Client: What stands out at this site on the Ruminiclostridium phosphoesterase?

Consultant: An aspartate on an exposed strand, with binder arginines reaching toward it. The structures and every change in binding discussed here come from a model, with no laboratory test behind them.

Client: The target sequence is MKVLVMSDTHGYIFNAKEALDRHPEVEMVLHLGDYCRDASQLSQLYPDKKFEYVYGNCDIGVGTISADKTIEIDGVTIFMTHGHKYSVKWDYNRILSKAKAENASVILFGHTHVAVIDNVDNKLVINPGSMSESRSSKSESYVIMEVAGGKVNADIYYV

The starting minibinder is MRLRVQVDALTEDDKRFFHEVRREAEREAGGDPARQTLYYRRETLRLVEEGLFSSAVRWEPDQ

The two are predicted to dock like this:
């Protein structure tokens, strides 16, 4: 299964739309918040895709939308969060503890706007970076994960 | 350009390099996300080009 992971769109969905159009084989989109309403808007534009999303620190009036989700894809348990509730700008100790409690081997978080792939305590840690307003800075990014047979491949794409 | 990672094929050296690059990007960039991103891209590319990353980690053109 191919999964598009994005975060921190902050009201600007143009880069997200381009990524989805570029990767028509993507079956699922994981949006890590700021703003979860952008994920809701994208889900209406791409009704054939599954969308899962969480709220971030800039999301207000979120209703029943969760701060965190634990999902399973083809034998892989994935913990997804925006990360603001776990102080991810300081260290990963709190998200690692939460992922262990959820029996997750993959941790997805946003908030920092910095794309990262790391392996910590035998857990894959991925931040897709930010998909905010398009600029010539080349700092915007997203991740395509391929999850199959209990294995994960991850590609960071820079816009 | 994309950074491609075959997670199940990562060596212990690959994992150490990812951890070191992330930590150094945080130290060197003073909390600026754009500078952290540029540092991360530059250093991971160098590690690939110098043959320090295994074949599990590649920089590739977009398709």

How do they meet?

Consultant: The binder's first strand and the following loop pair with the target strand running from V152 to I156, and binder R2 and R4 form salt bridges to that aspartate, D155. The binder's first helix lies along target I117 to N119, while its second helix and tail reach V114, Y157 and Y158.

Client: Take a candidate with L3M, R4Y and F18M. How does it fare?

Consultant: Predicted affinity falls sharply, and no reliable pose emerges. Originally, L3 pairs its backbone with target I156, R4 bridges to D155, and F18 rests on I117. Tyrosine cannot supply arginine's positive charge, a plausible cause, but the substitutions cannot be judged separately. The start remains the running best.

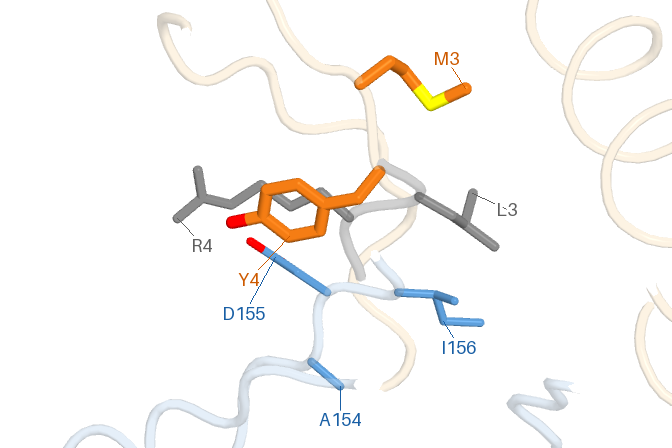
L3M and R4Y near target A154, D155 and I156, overlaid on the earlier pose, with old side chains gray, new ones orange and target residues blue. Each close-up shows one of several predicted models, with close polar atoms joined by dashes; the text goes by what most predictions agree on, which may be fewer bonds.

Client: What about V7F with T37I?

Consultant: Computed binding goes up, making this the running best. F7 keeps valine's contacts with target L124 and V152, including the backbone hydrogen bond to V152. In the second helix, T37 lies against target Y158, whereas I37 meets V114, a natural partner for a nonpolar side chain. Binder P33 loses touch with H113. Either substitution could account for the gain.

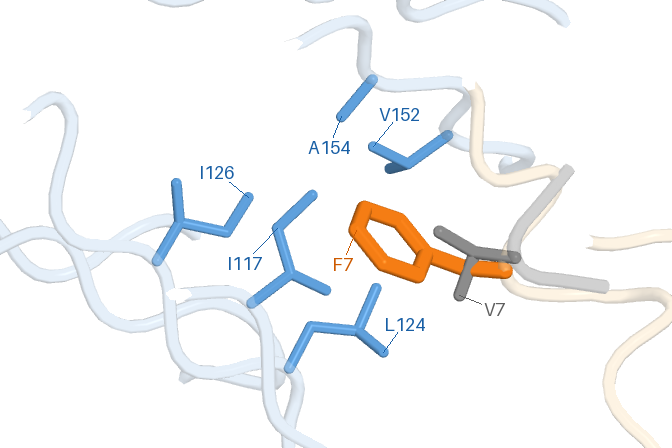
V7F beside target I117, L124, I126, V152 and A154.

Client: And E26R, in the first helix?

Consultant: Predicted affinity falls, so E26 stays. The glutamate only grazes target Y92, while arginine hydrogen-bonds to the backbone of K89 and W90. Those new bonds don't explain a loss, and they show that added contacts need not improve a design.

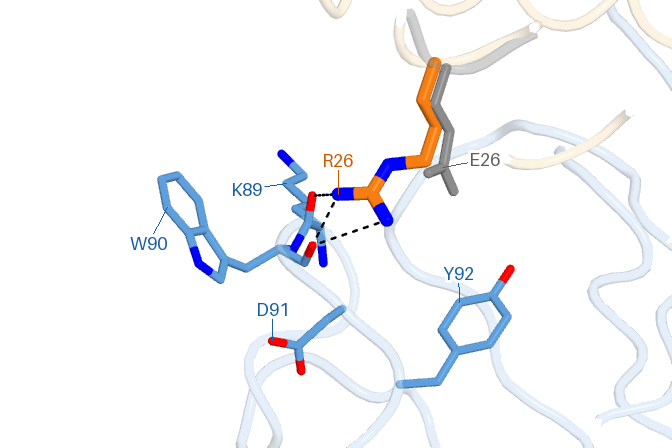
E26R near target K89, W90, D91 and Y92.

Client: Suppose the phenylalanine shrinks, with F7A?

Consultant: Up goes computed binding, and A7 joins I37 in the running best. Alanine still touches target L124 and V152 and keeps the backbone bond, although binder F18 loses its contact with I117. I infer that a methyl group is enough here, and may let the paired backbones settle more comfortably than a ring does.

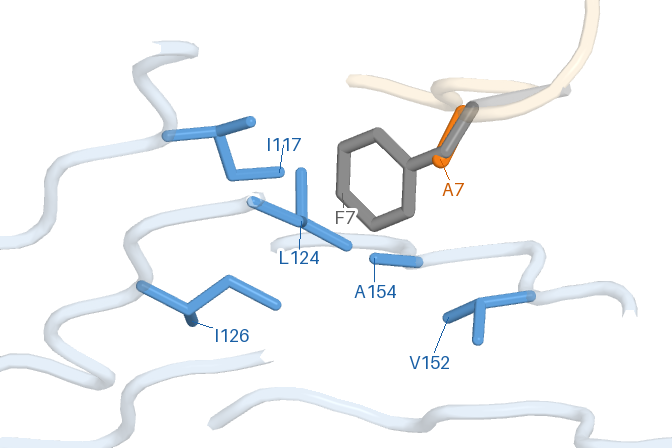
F7A among target I117, L124, I126, V152 and A154.

Client: What happens with R4T and P33Y?

Consultant: There is a large fall in predicted affinity, with no trustworthy placement of the binder. Threonine gives up the salt bridge from R4 to target D155, and tyrosine adds bulk where P33 just brushes T112 and V114. Both failed candidates that replace R4 also alter something else, so the arginine's importance is only suggested. Neither substitution is kept.

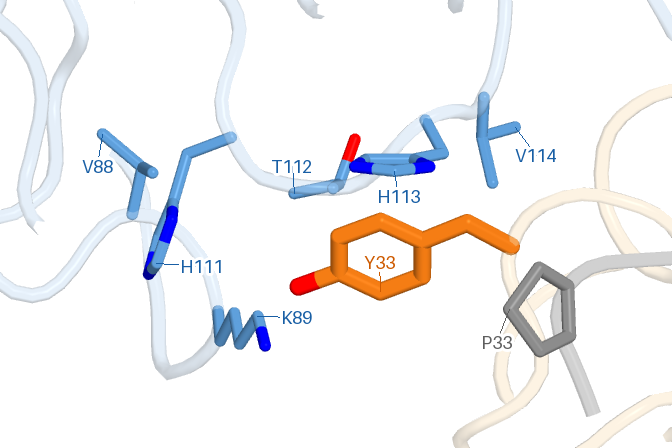
P33Y overlaid on the earlier pose, near target V88, K89 and H111 through V114.

Client: How about H19S, I37A and D62N together?

Consultant: Computed binding goes down steeply, and the running best stands. H19's backbone hydrogen bond to target D118 gives way to a bond from serine. A37 keeps V114 but loses S139. N62 gives up the salt bridge to the target's R22 and lies against Y157. Meanwhile the binder's own R22 no longer nestles against V116 and D118, which hints that the first helix sits less well.

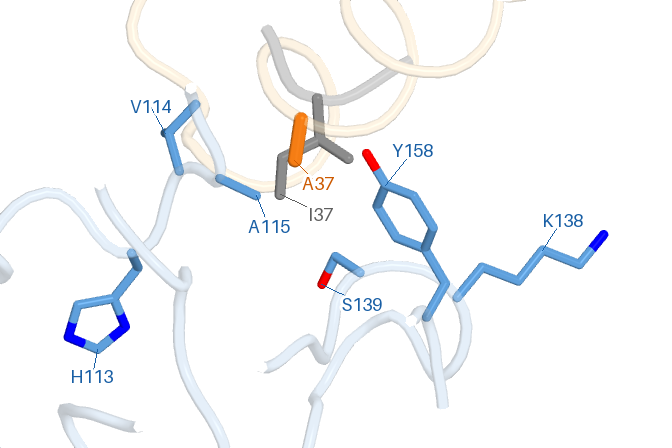
I37A near target H113, V114, A115, K138, S139 and Y158.

Client: What does D8N do alone?

Consultant: Predicted affinity holds about level, so it is not adopted. In this loop, aspartate and asparagine both lie against target K151 and hydrogen-bond to the backbone of V152. Despite the neighboring lysine, the negative charge seems dispensable.

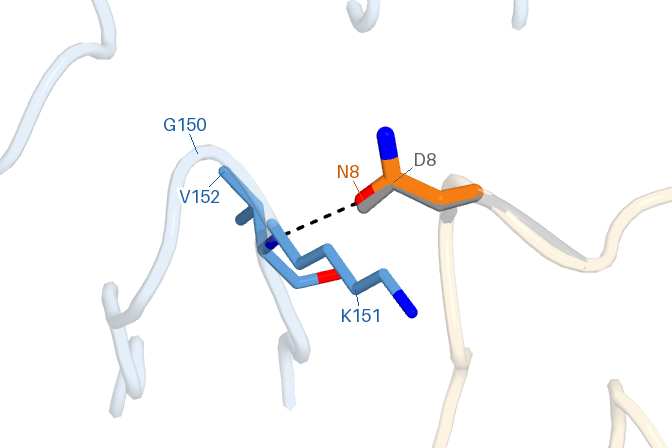
D8N beside target G150, K151 and V152.

Client: And D8N combined with F18L and D62N?

Consultant: Predicted affinity rises, and all three enter the running best. N8 behaves as before. F18 leans on target D118, whereas the smaller L18 only skims I117 and D118. N62 again trades the salt bridge with target R22 for contact with Y157. Elsewhere, binder L10 gains contact with N119, and H19 adds a hydrogen bond and closer contact with D118. Leucine may give the first helix room to settle, though nothing isolates its effect.

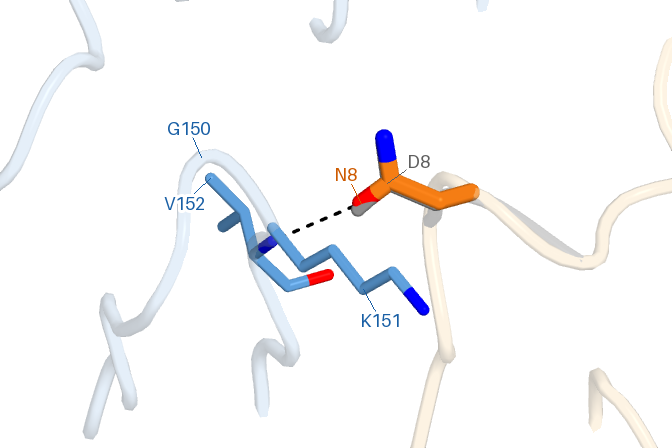
D8N with target G150, K151 and V152.

Client: Where do R4A, V5A and K15H lead?

Consultant: To a steep fall in predicted affinity and no dependable pose, so none is retained. In the running best, R4 touches target N153 and bridges to D155. V5 rests on I117 and pairs its backbone with A154, while K15 lies against N119 and hydrogen-bonds to N122. Shortening all three probably strips support from both strand and helix, but the blame cannot be divided.

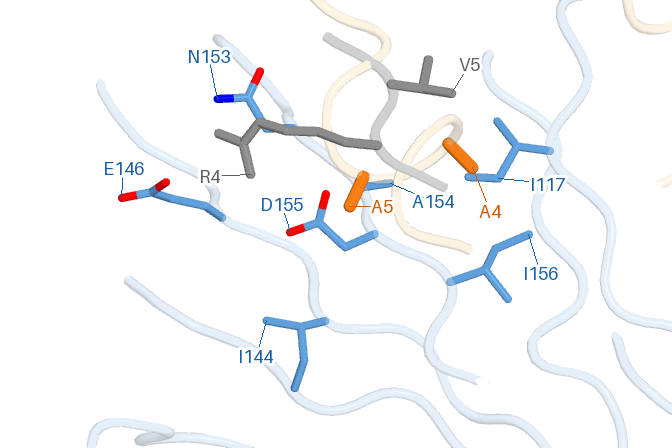
R4A and V5A overlaid on the earlier pose, near target I117, I144, E146 and N153 through I156.

Client: What of E24A?

Consultant: Computed binding is essentially unchanged, and the running best keeps E24. Neither side chain makes lasting contact with the target from this spot in the first helix. Binder L10 loses its contact with N119, apparently at little cost.

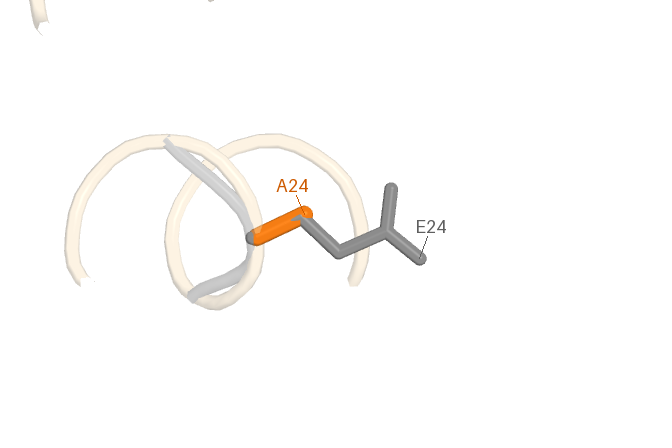
E24A, with no target residue close enough to be drawn.

Client: How does R2P compare?

Consultant: Predicted affinity falls a long way, and the model finds no convincing pose. R2, which stays, lies against target D155 and Y157 and forms a salt bridge with the aspartate. Proline removes that charge, lacks a backbone NH and fits poorly into most strands. It could therefore disturb the neighboring backbone pairing as well.

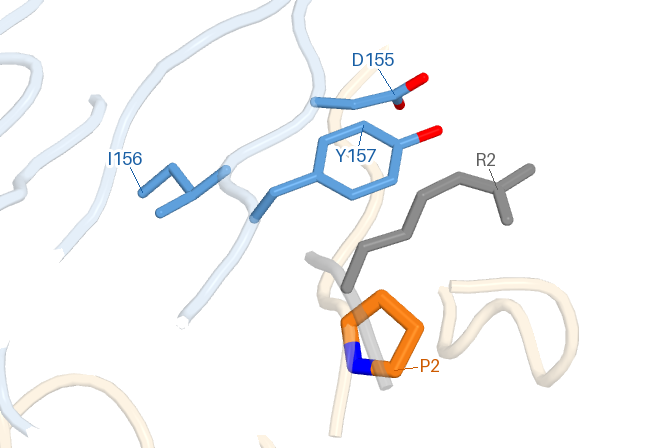
R2P overlaid on the earlier pose, beside target D155, I156 and Y157.

Client: Consider M1F, R2E and V5I.

Consultant: Computed binding goes far down, and the candidate is set aside. E2 touches and hydrogen-bonds to target Y157, but puts a negative charge next to D155, replacing attraction with likely repulsion. F1 loses methionine's faint contact with Y158, while I5 preserves valine's contacts with I117 and A154. Binder L10 and N62 also lose their partners, N119 and Y157. The charge reversal is my main suspect, though it isn't isolated.

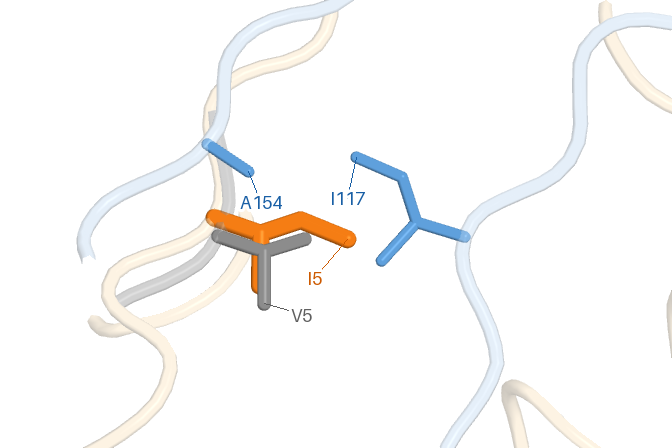
V5I beside target I117 and A154.

Client: And I37A by itself?

Consultant: Predicted affinity hardly moves, so I37 stays. Isoleucine sits against target V114, while alanine only brushes V114 and S139, so that nonpolar contact seems to add little. Since I37A is tolerated here and D62N appears in an improved design, H19S becomes the likeliest cause of their earlier joint loss, although the surrounding sequence differs.

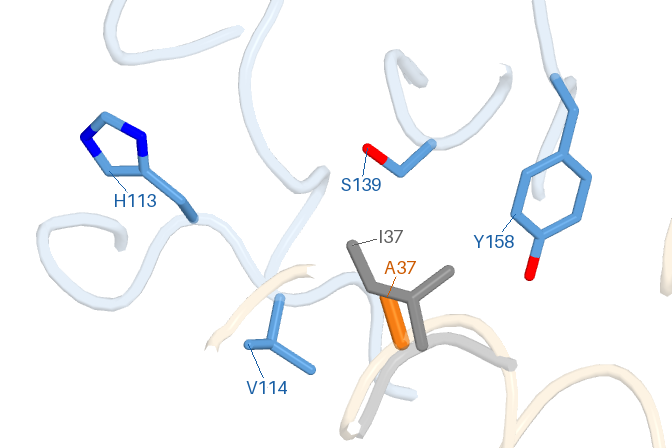
I37A near target H113, V114, S139 and Y158.

Client: What about N8M?

Consultant: Computed binding goes down heavily, with no credible pose, so N8 is retained. Asparagine, like aspartate, touches target K151 and hydrogen-bonds to the backbone of V152. Methionine is longer and lacks a comparable polar group. Together, these variants suggest that the position needs a short, hydrogen-bonding side chain, charged or not.

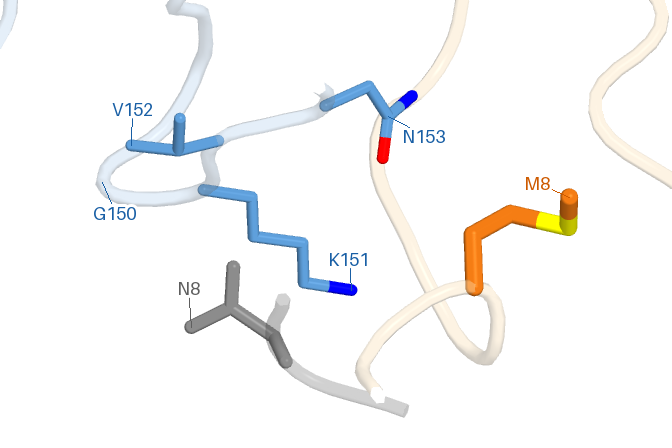
N8M overlaid on the earlier pose, near target G150, K151, V152 and N153.

Client: Take R2Q, E26Q and R41K.

Consultant: The fall in predicted affinity is large, leaving the running best in place. Q2 touches and hydrogen-bonds to target Y157 but loses the salt bridge to D155. Q26 exchanges a glancing contact with Y92 for a bond to the backbone of K89, and K41 lies against Y158 as arginine does. Losing the bridge fits every result at position 2, but E26R also does harm, so position 26 may contribute.

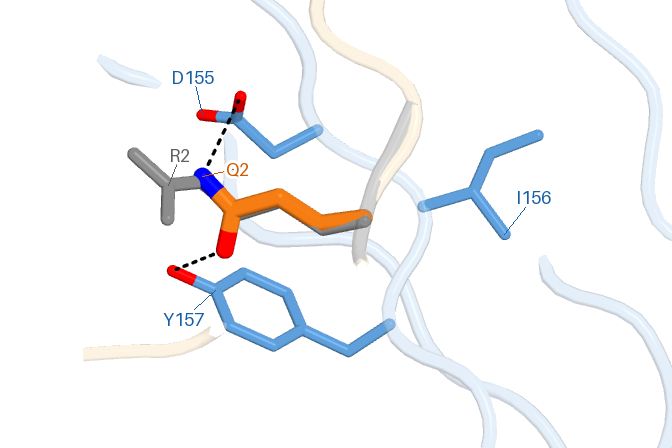
R2Q beside target D155, I156 and Y157.

Client: How does L3Y fare?

Consultant: Predicted affinity falls drastically, and the binder's placement becomes uncertain. L3, which is kept, rests against target I156 and shares a backbone hydrogen bond with it. Tyrosine could make the same backbone bond in principle, so I infer that its larger, more polar side chain disrupts either the fit or the binder's fold.

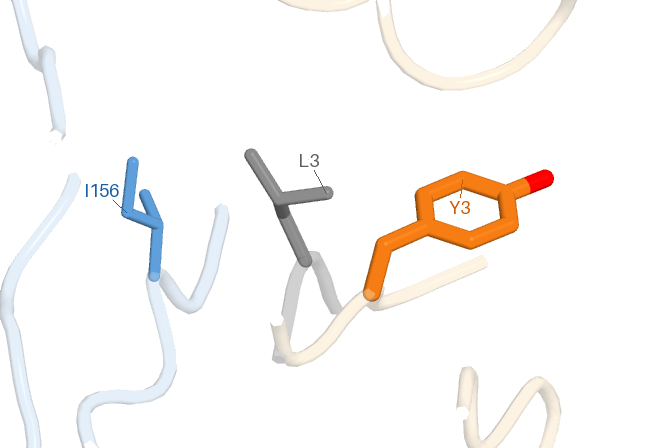
L3Y overlaid on the earlier pose, beside target I156.

Client: And V21A with I37A?

Consultant: Computed binding stays about the same, and neither is carried forward. Position 21, in the first helix, has no persistent target contact with either side chain. A37 again only grazes target V114, and binder L10 slips from N119. Both positions appear to tolerate trimming.

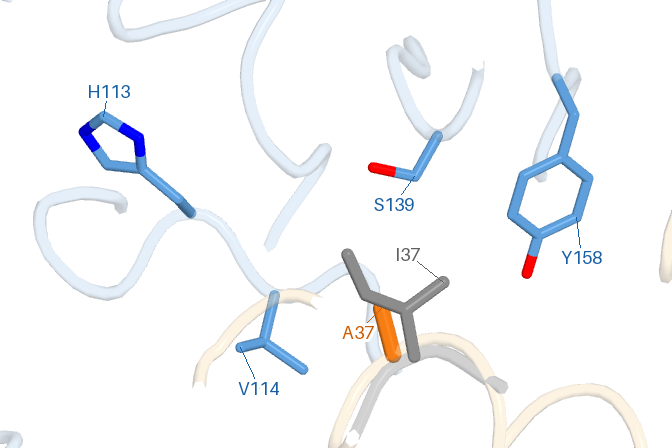
I37A with target H113, V114, S139 and Y158.

Client: Which design is best overall?

Consultant: The one carrying V7A, D8N, F18L, T37I and D62N. Its predicted affinity is far above the start's, and its interface is modelled with confidence. Its sequence is MRLRVQANALTEDDKRFLHEVRREAEREAGGDPARQILYYRRETLRLVEEGLFSSAVRWEPNQ

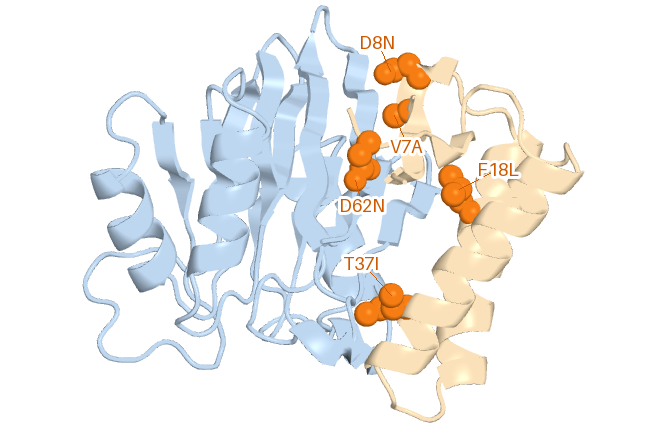
The whole final complex, with the target pale blue, the binder pale orange and side chains that differ from the start as orange spheres.

Client: So what does this target want from a binder?

Consultant: The predictions favor a strand whose backbone pairs with target I156, A154 and V152 through binder positions 3, 5 and 7. They favor leucine at 3, valine at 5 against I117, and alanine over phenylalanine at 7. Arginines at 2 and 4 complement D155, though the evidence for R4 comes only from combined substitutions. Position 8 suits asparagine or aspartate, bonding to the backbone of V152.

Around that strand, the best model has binder K15 bonding to target N122, binder H19 and R22 holding D118, Y40 against V116, and R41 and W59 against Y158. These roles rest mostly on the modelled structure. Leucine at 18 and asparagine at 62 are favored as part of a combination, while positions 21, 24 and 37 accept alanine.

The predictions argue against proline at 2, tyrosine at 3, methionine at 8 and arginine at 26, and more tentatively against replacing H19 or removing either positive charge beside target D155.